Side-chain changes in a minibinder for a Methanothrix primase/polymerase

The target is a DNA primase/polymerase bifunctional N-terminal domain-containing protein from an unclassified Methanothrix.

Target sequence: MFSPESIPFELKALDQWCVYRLEEINGQRTKVPYQLNGQRASSTDPKTWTSFNAALAAYQDLEGYDGICVMLTVENGIVFIDLDDSMEDDGTIKPWALEIVKNFNSYTERSQSGRGLHILIRATKPGPRCRSSKYPHPIEIYSHFRQCCLTGDLVVF

Starting binder sequence: MNLKLNAESAFVEGKKLILIVLIGAVKITIEVKVKEEDIEKYKKLVKKYNAEDISIELNDEKLKVTFGKNEIVEFPAEDYSVNIELD

The predicted pose of the binder on its target:
Amino acid sequence: MFSPESIPFELKALDQWCVYRLEEINGQRTKVPYQLNGQRASSTDPKTWTSFNAALAAYQDLEGYDGICVMLTVENGIVFIDLDDSMEDDGTIKPWALEIVKNFNSYTERSQSGRGLHILIRATKPGPRCRSSKYPHPIEIYSHFRQCCLTGDLVVF
Amino acid sequence: MNLKLNAESAFVEGKKLILIVLIGAVKITIEVKVKEEDIEKYKKLVKKYNAEDISIELNDEKLKVTFGKNEIVEFPAEDYSVNIELD
């Protein structure tokens, strides 16, 4: 359930937000970011970003958007961890993901689709690798140049 | 973040205490700037204790490291960095 009040204030204070639409690109549902003027936004172009309140108001008050996202930069000192395919169909967390979520014990939300989990932590990501290659489950880690589509749909233990 | 778990490894490199933690495929490296006068103390502690006996509690305000049962040190956030990477 979309719950923007649960999104950390530290992120809300950044003027690095966009709205997005779910669009089919090459046969896959893709979250495509937009500026409030209707033009595409970019995770690498700060001129295309707006405030949290403006993005939220556009999503809540206008038709045609499917959510909001924040565009992280290295200077923010925040790492976004995406645990794809981490939820069972009945809404329970898969055991492998539950161990990760419990050990980080940090802001954790359900993704927009309900099939994944997002974790936010205060840290630096010095290495370039964003996707796991040796671990049998899909884990992605980003600190910049990535739209972080947030729901505020908290996971609490 | 309010992380509490045991180290995967711990060592001293120069004037830094290095603590490594693994969560799934995610490696967390905590680099603590230590005072010059404390370097030999930390060298002894990391040699005395296996990593599995070094407990790390980390939140956004401080880092608490427990060597064994009762050798506790705390560091304010300005004294360390937290680095995250895969593998």

All structures and changes in binding described here are predictions of a computational model, not experimental observations.

The first variant carries the binder mutations M1L/L5Y/I84W. In the starting design, M1 lies against target S106 and I121, and L5, in the first strand, touches target N103. I84, in the C-terminal strand, contacts target I121 and A123 and forms a backbone hydrogen bond with target T124. The variant is expected to be a much weaker binder, so the starting sequence remains the working design. No reliable bound structure emerges. Tryptophan may be too bulky for position 84, but the three effects cannot be separated.

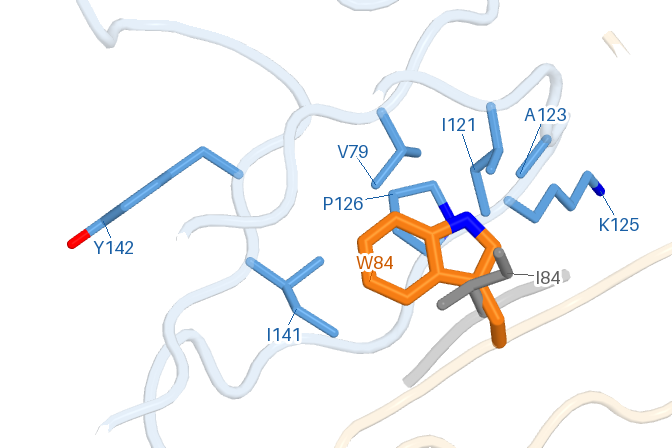
I84W is shown with the old side chain in gray, the new one in orange, and target residues including V79, I121, A123 and I141 in blue. Here and below, any dashes link polar atoms that lie close in one sampled model; the text counts only contacts that most of the models share.

I23S/N83K/L86K alters two binder strands. I23 rests on target I100, N103 and F104, all in a helix, and N83 touches target P126. L86 lies against the target loop from R129 to S132 and against target I141, with a hydrogen bond from its backbone to R129. These mutations are predicted to destabilize the complex greatly and are discarded. The binder's placement becomes uncertain, plausibly because two nonpolar side chains that covered target surface are now polar.

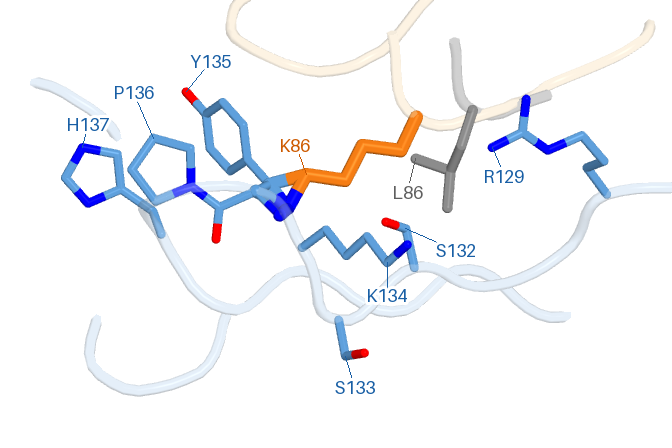
L86K is shown beside target R129, S132, K134 and Y135.

In N2K/D60K/L86K, the same leucine is replaced along with two binder loop residues: N2, which hydrogen-bonds through its backbone to target N105, and D60, which forms a salt bridge with target R122. The variant is far inferior by the score and is dropped. Its contacts cannot be assigned with confidence. Charge repulsion is one possible cause, since two of the new lysines replace residues that met target arginines.

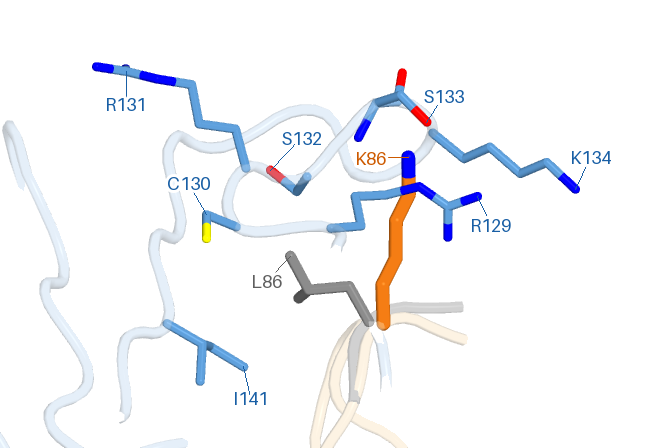
L86K, with the variant laid onto the earlier design's pose, is shown near target R129, C130, R131 and I141.

The single mutation L3Q changes a first-strand leucine that only grazes target N103 and F104. It is predicted to stabilize the complex, and this variant becomes the working design. Q3 contacts target S106, I121 and R122 and hydrogen-bonds to the backbone of R122. Binder M1 trades target S106 for P8 and E10, while binder N2 loses its hydrogen bonds to target N105. In this arrangement, the glutamine amide seems to provide an attachment that leucine cannot.

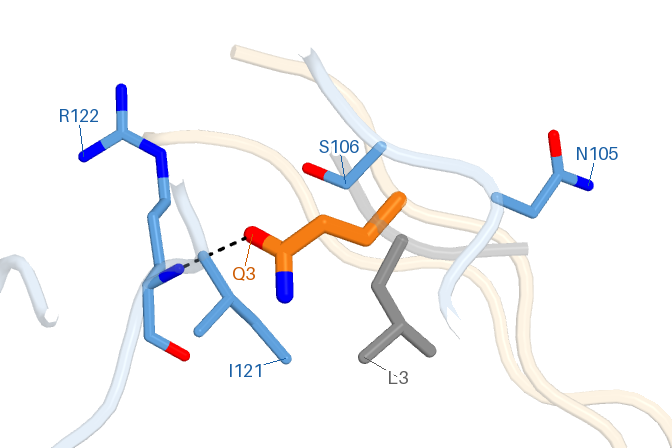
L3Q, with the old binder laid onto the new pose, is shown with target N105, S106, I121 and R122.

I23T/N83S/L86K again replaces the binder residues that touch the target helix, target P126 and the target loop from R129 to S132. A much weaker binder is expected, and the working design stands. There is no dependable model of the complex. Threonine preserves the branched shape of isoleucine, but the variant still gives up nonpolar surface at position 23 and adds charge at 86, and either could be costly.

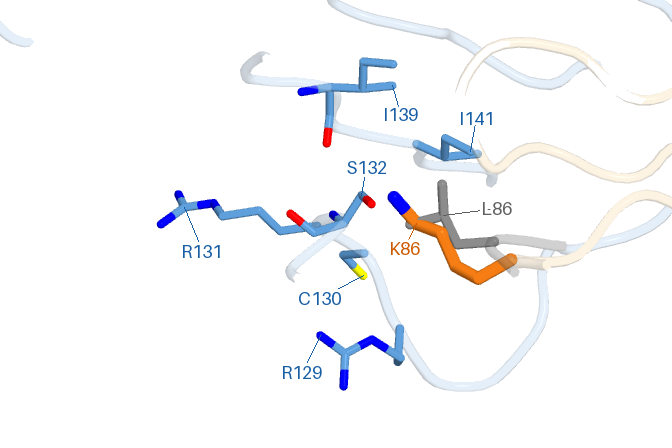
L86K is shown among target R129, R131, I139 and I141.

L86P places proline where leucine meets target R129 through S132 and I141. The variant is about equal by the score and is not adopted. P86 touches the same residues and adds a backbone hydrogen bond to target R129. Binder L5 and V26 gain contacts, while binder M1 leaves target P8 and E10 for F104. The compact, nonpolar ring appears to be an adequate substitute for leucine.

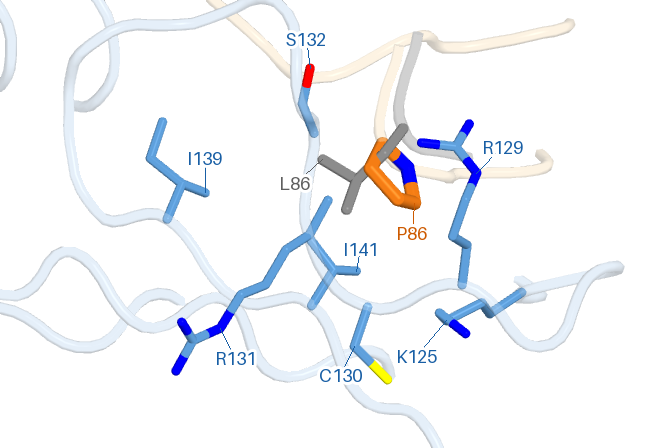
L86P is shown with target R129, C130, R131, S132 and I141.

V26I/N83L/L86P combines that proline with mutations at V26, a strand residue touching target F104, and N83, which touches target P126. The variant is expected to be a stronger binder and becomes the working design, with L3Q retained. I26 reaches target I81, I139 and I141 as well as F104, and L83 lies across target T124 and P126. P86 again hydrogen-bonds to target R129, and binder I84 gains contact with target I121 and I141, although M1 lets go of target P8 and E10. Fuller coverage of the hydrophobic surface probably explains the gain. Proline alone makes little difference, which suggests a role for V26I, N83L or the combination, without distinguishing among them.

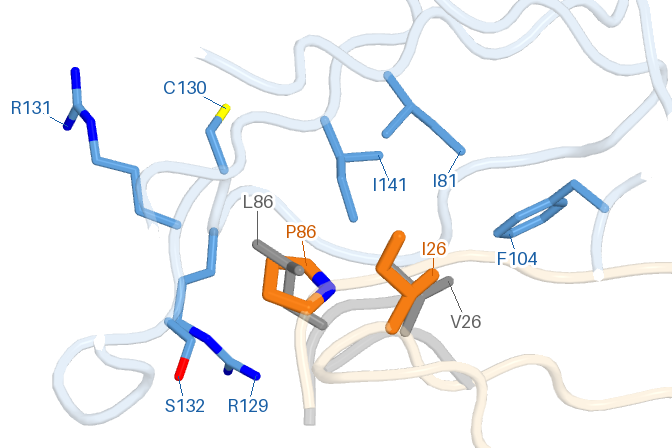
L86P and V26I are shown with target I81, F104, R129, R131 and I141.

Q3L restores the original leucine. In the current working design, Q3 no longer sits by target R122 and makes only glancing contact with target K102, N103 and N105. The reversion is superior by the score and is carried forward. L3 itself merely brushes target N103 and F104, but binder M1 gains contact with target I121, and binder N2 forms backbone hydrogen bonds with target F104 and N105. Position 3 seems to influence how the whole N-terminus settles, so the preferred residue depends on the rest of the binder.

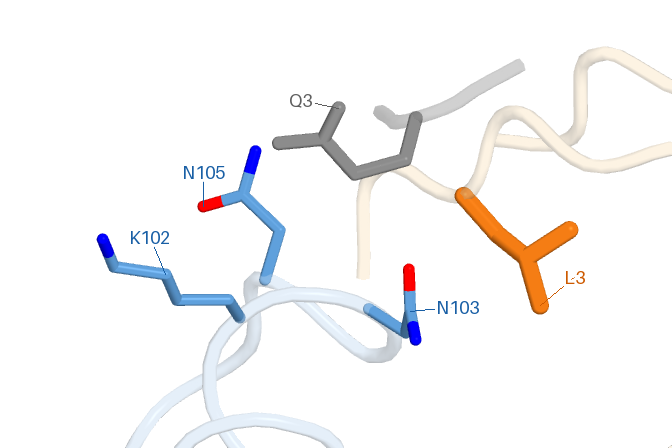
Q3L is shown near target K102, N103 and N105.

E85D shortens an acidic side chain that rests against target P126. The predicted stability of the complex is essentially unchanged, and E85 stays. D85 keeps the P126 contact, forms a salt bridge with target K125 and hydrogen-bonds to the backbone of target G127. These polar interactions may only repay the cost of removing water from the groups involved.

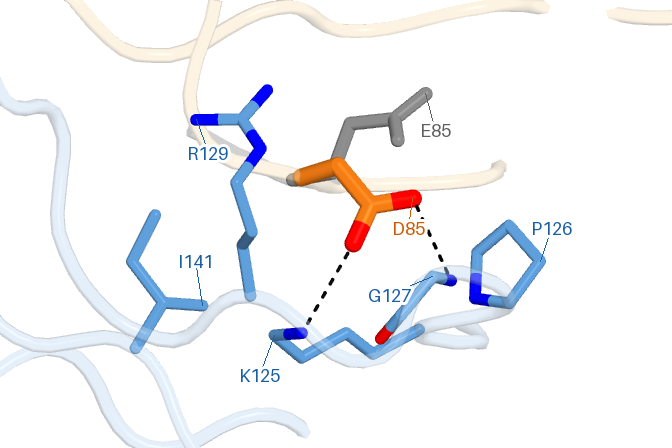
E85D is shown with target K125, P126 and G127.

M1R puts arginine in place of the methionine that now touches target F104 and I121. The mutation is predicted to destabilize the complex and is rejected. R1 scarcely reaches target N105, and binder N2 loses its backbone pairing with target F104 and N105. The salt bridge from binder D60 to target R122 returns but does not make up the difference. A charged group probably cannot replace methionine on this nonpolar patch, leaving the N-terminus less well anchored.

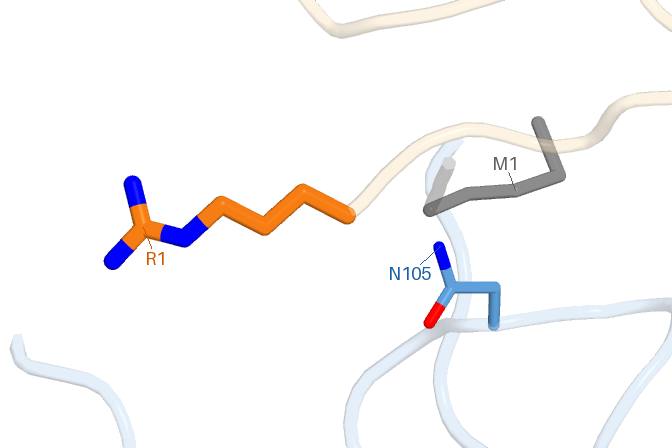
M1R, with the old binder laid onto the new pose, is shown beside target N105.

A25K/P86E/D87I changes a loop alanine that touches target Y135, the proline lying against target R129 through S132 and I141, and the terminal aspartate, whose backbone hydrogen-bonds to target S132. This variant is expected to be a far weaker binder and is set aside. It cannot be placed reliably on the target. Glutamate might seem a good partner for the nearby target arginines, yet the result resembles those with lysine at binder position 86. The site may require a nonpolar residue, although each charged replacement comes with other mutations.

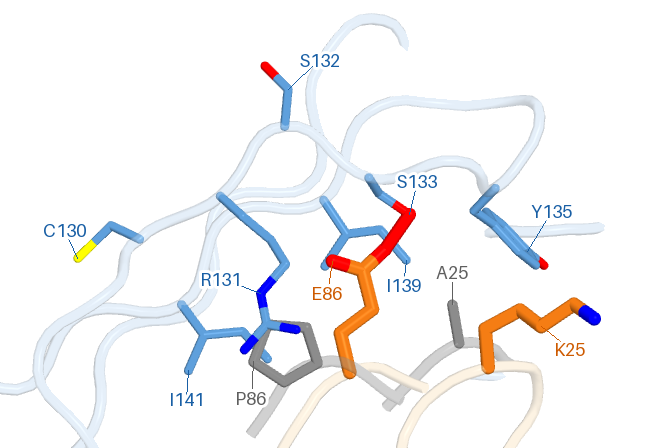
P86E and A25K are shown with target R131, S132, Y135 and I141.

V82I adds one carbon to a strand residue that touches target A123 and pairs with the backbone of target T124. The variant is expected to bind about as well as the working design, which is retained. I82 makes the same contacts, so the extra carbon apparently finds nothing more to cover.

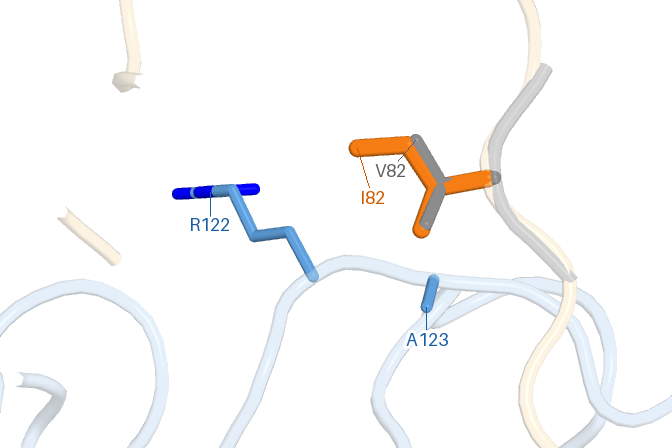
V82I is shown next to target R122 and A123.

I26L moves the branch point of the side chain nestled among target I81, F104, I139 and I141. By the score the two designs are comparable, and I26 is kept. Leucine reaches the same target residues, while binder I84 gains contact with target F104 and binder D60 pairs with target R122. This hydrophobic site seems to accept either shape.

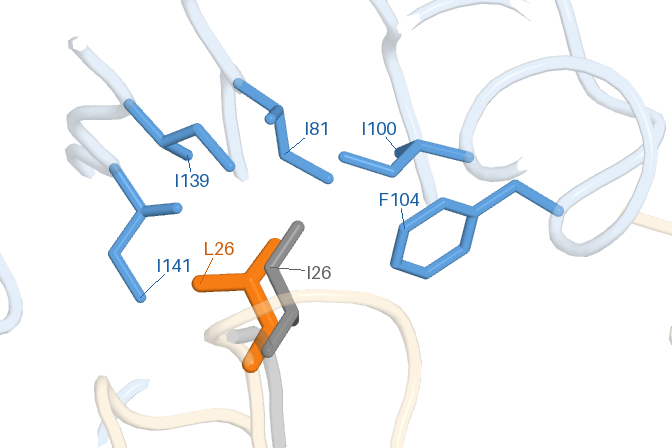
I26L is shown among target I81, F104, I139 and I141.

V82W introduces a large aromatic group where valine meets target A123 and T124. The variant is inferior by the score and is not kept. W82 still touches A123 and gains a hydrogen bond to the backbone of target R122, but the backbone pairing with T124 is lost. Binder N2 also shifts its backbone bonding from target F104 and N105 to N103. The bulky ring may alter how the binder seats itself.

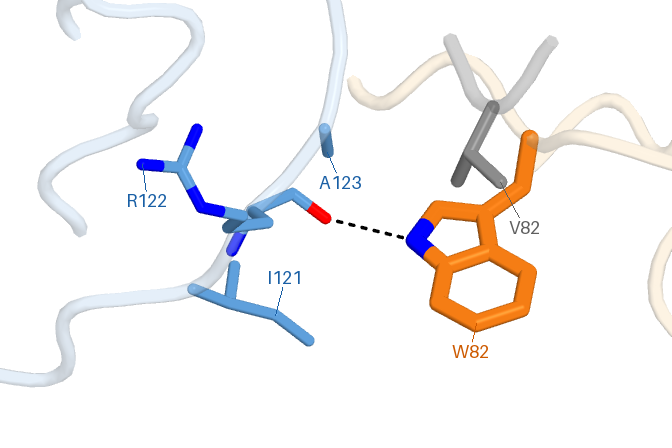
V82W is shown with target I121, R122 and A123.

V82Y replaces the same valine, beside target A123 and T124, with tyrosine. A weaker binder is expected, so valine remains. Y82 preserves the backbone bond to T124 but loses contact with A123, and the binder's N-terminus shifts just as it does with tryptophan. Because the two aromatic residues lose different local contacts, their shared bulk and the accompanying rearrangement offer the likelier common explanation.

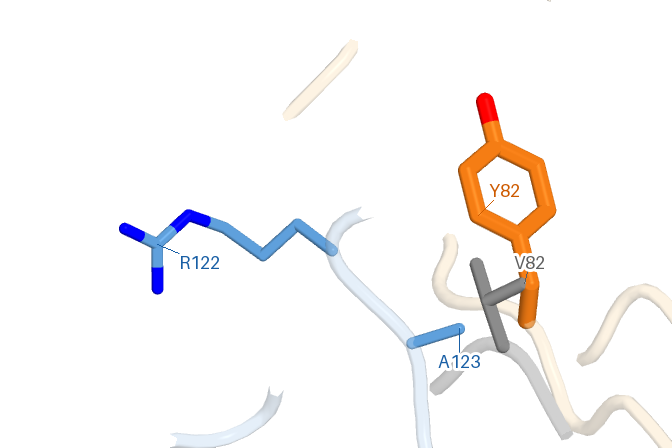
V82Y is shown beside target R122 and A123.

I84Y changes a residue that contacts target V79, I121, A123 and I141 while its backbone pairs with target T124. The mutation is predicted to destabilize the complex severely and is discarded. No trustworthy bound arrangement is found. Tyrosine probably crowds this site and brings a hydroxyl group into nonpolar surroundings. Crowding would also fit the earlier variant containing I84W.

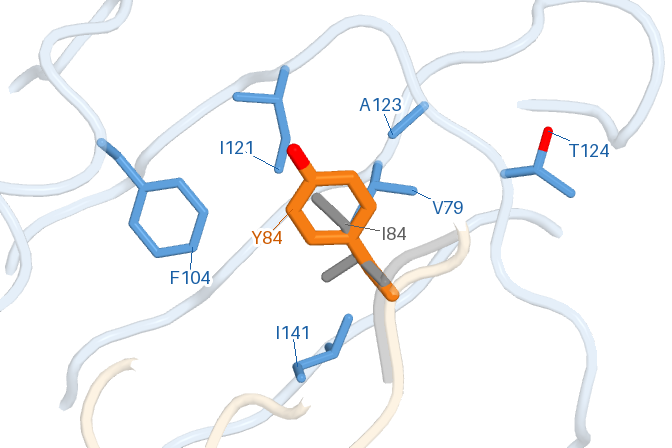
I84Y is shown among target V79, I121, A123, T124 and I141.

I23R places arginine where isoleucine rests on I100, N103 and F104 of the target helix. The variant is far inferior by the score, and the working design is unchanged. R23 still touches I100 and N103 and forms a salt bridge with target E99, but both it and binder M1 lose contact with target F104. The ion pair seems a poor exchange for covering the phenylalanine ring, an interpretation consistent with the variants containing I23S and I23T.

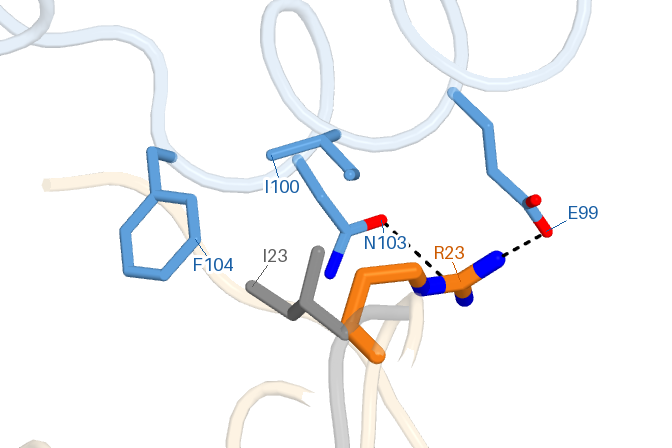
I23R is shown with target E99, I100, N103 and F104.

The best design overall carries V26I/N83L/L86P, with position 3 back at its original leucine. Its interface is modelled with confidence, and it is expected to be a much stronger binder than the starting design.

Final binder sequence: MNLKLNAESAFVEGKKLILIVLIGAIKITIEVKVKEEDIEKYKKLVKKYNAEDISIELNDEKLKVTFGKNEIVEFPAEDYSVLIEPD

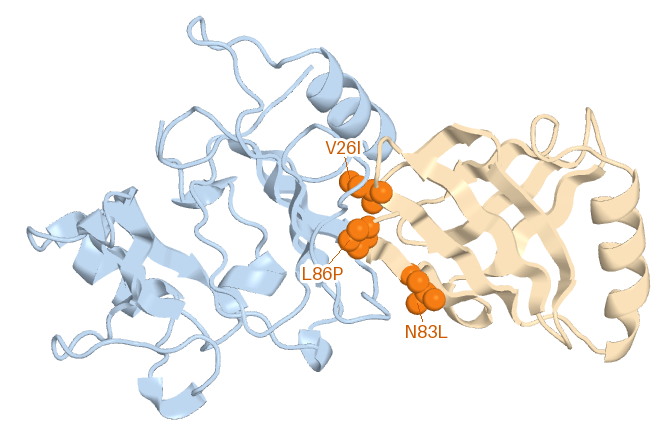
The whole final complex is shown with the target in pale blue, the binder in pale orange and the side chains that differ from the start as orange spheres.

The predictions favor a binder that covers the target's hydrophobic surface around F104, I121 and I141 with medium-sized aliphatic side chains. These are isoleucine at binder positions 23 and 84, and isoleucine or leucine at 26. Along the binder's C-terminal strand, valine or isoleucine suits position 82, leucine at 83 belongs to the favored combination, and proline or leucine at 86 fits the target loop from R129 to S132. Backbone hydrogen bonds join binder positions 82 and 84 to target T124, and binder N2 to target F104 and N105. Methionine at position 1 appears to support the latter attachment, while the choice at 3 depends on context.

The predictions disfavor aromatic bulk at binder positions 82 and 84 and arginine at 1 or 23. Small polar residues at 23 and charge at 86 also look unfavorable, though that evidence comes only from combined mutations. An added salt bridge brings no clear predicted benefit in these variants and is not worth the loss of nonpolar contact with target F104.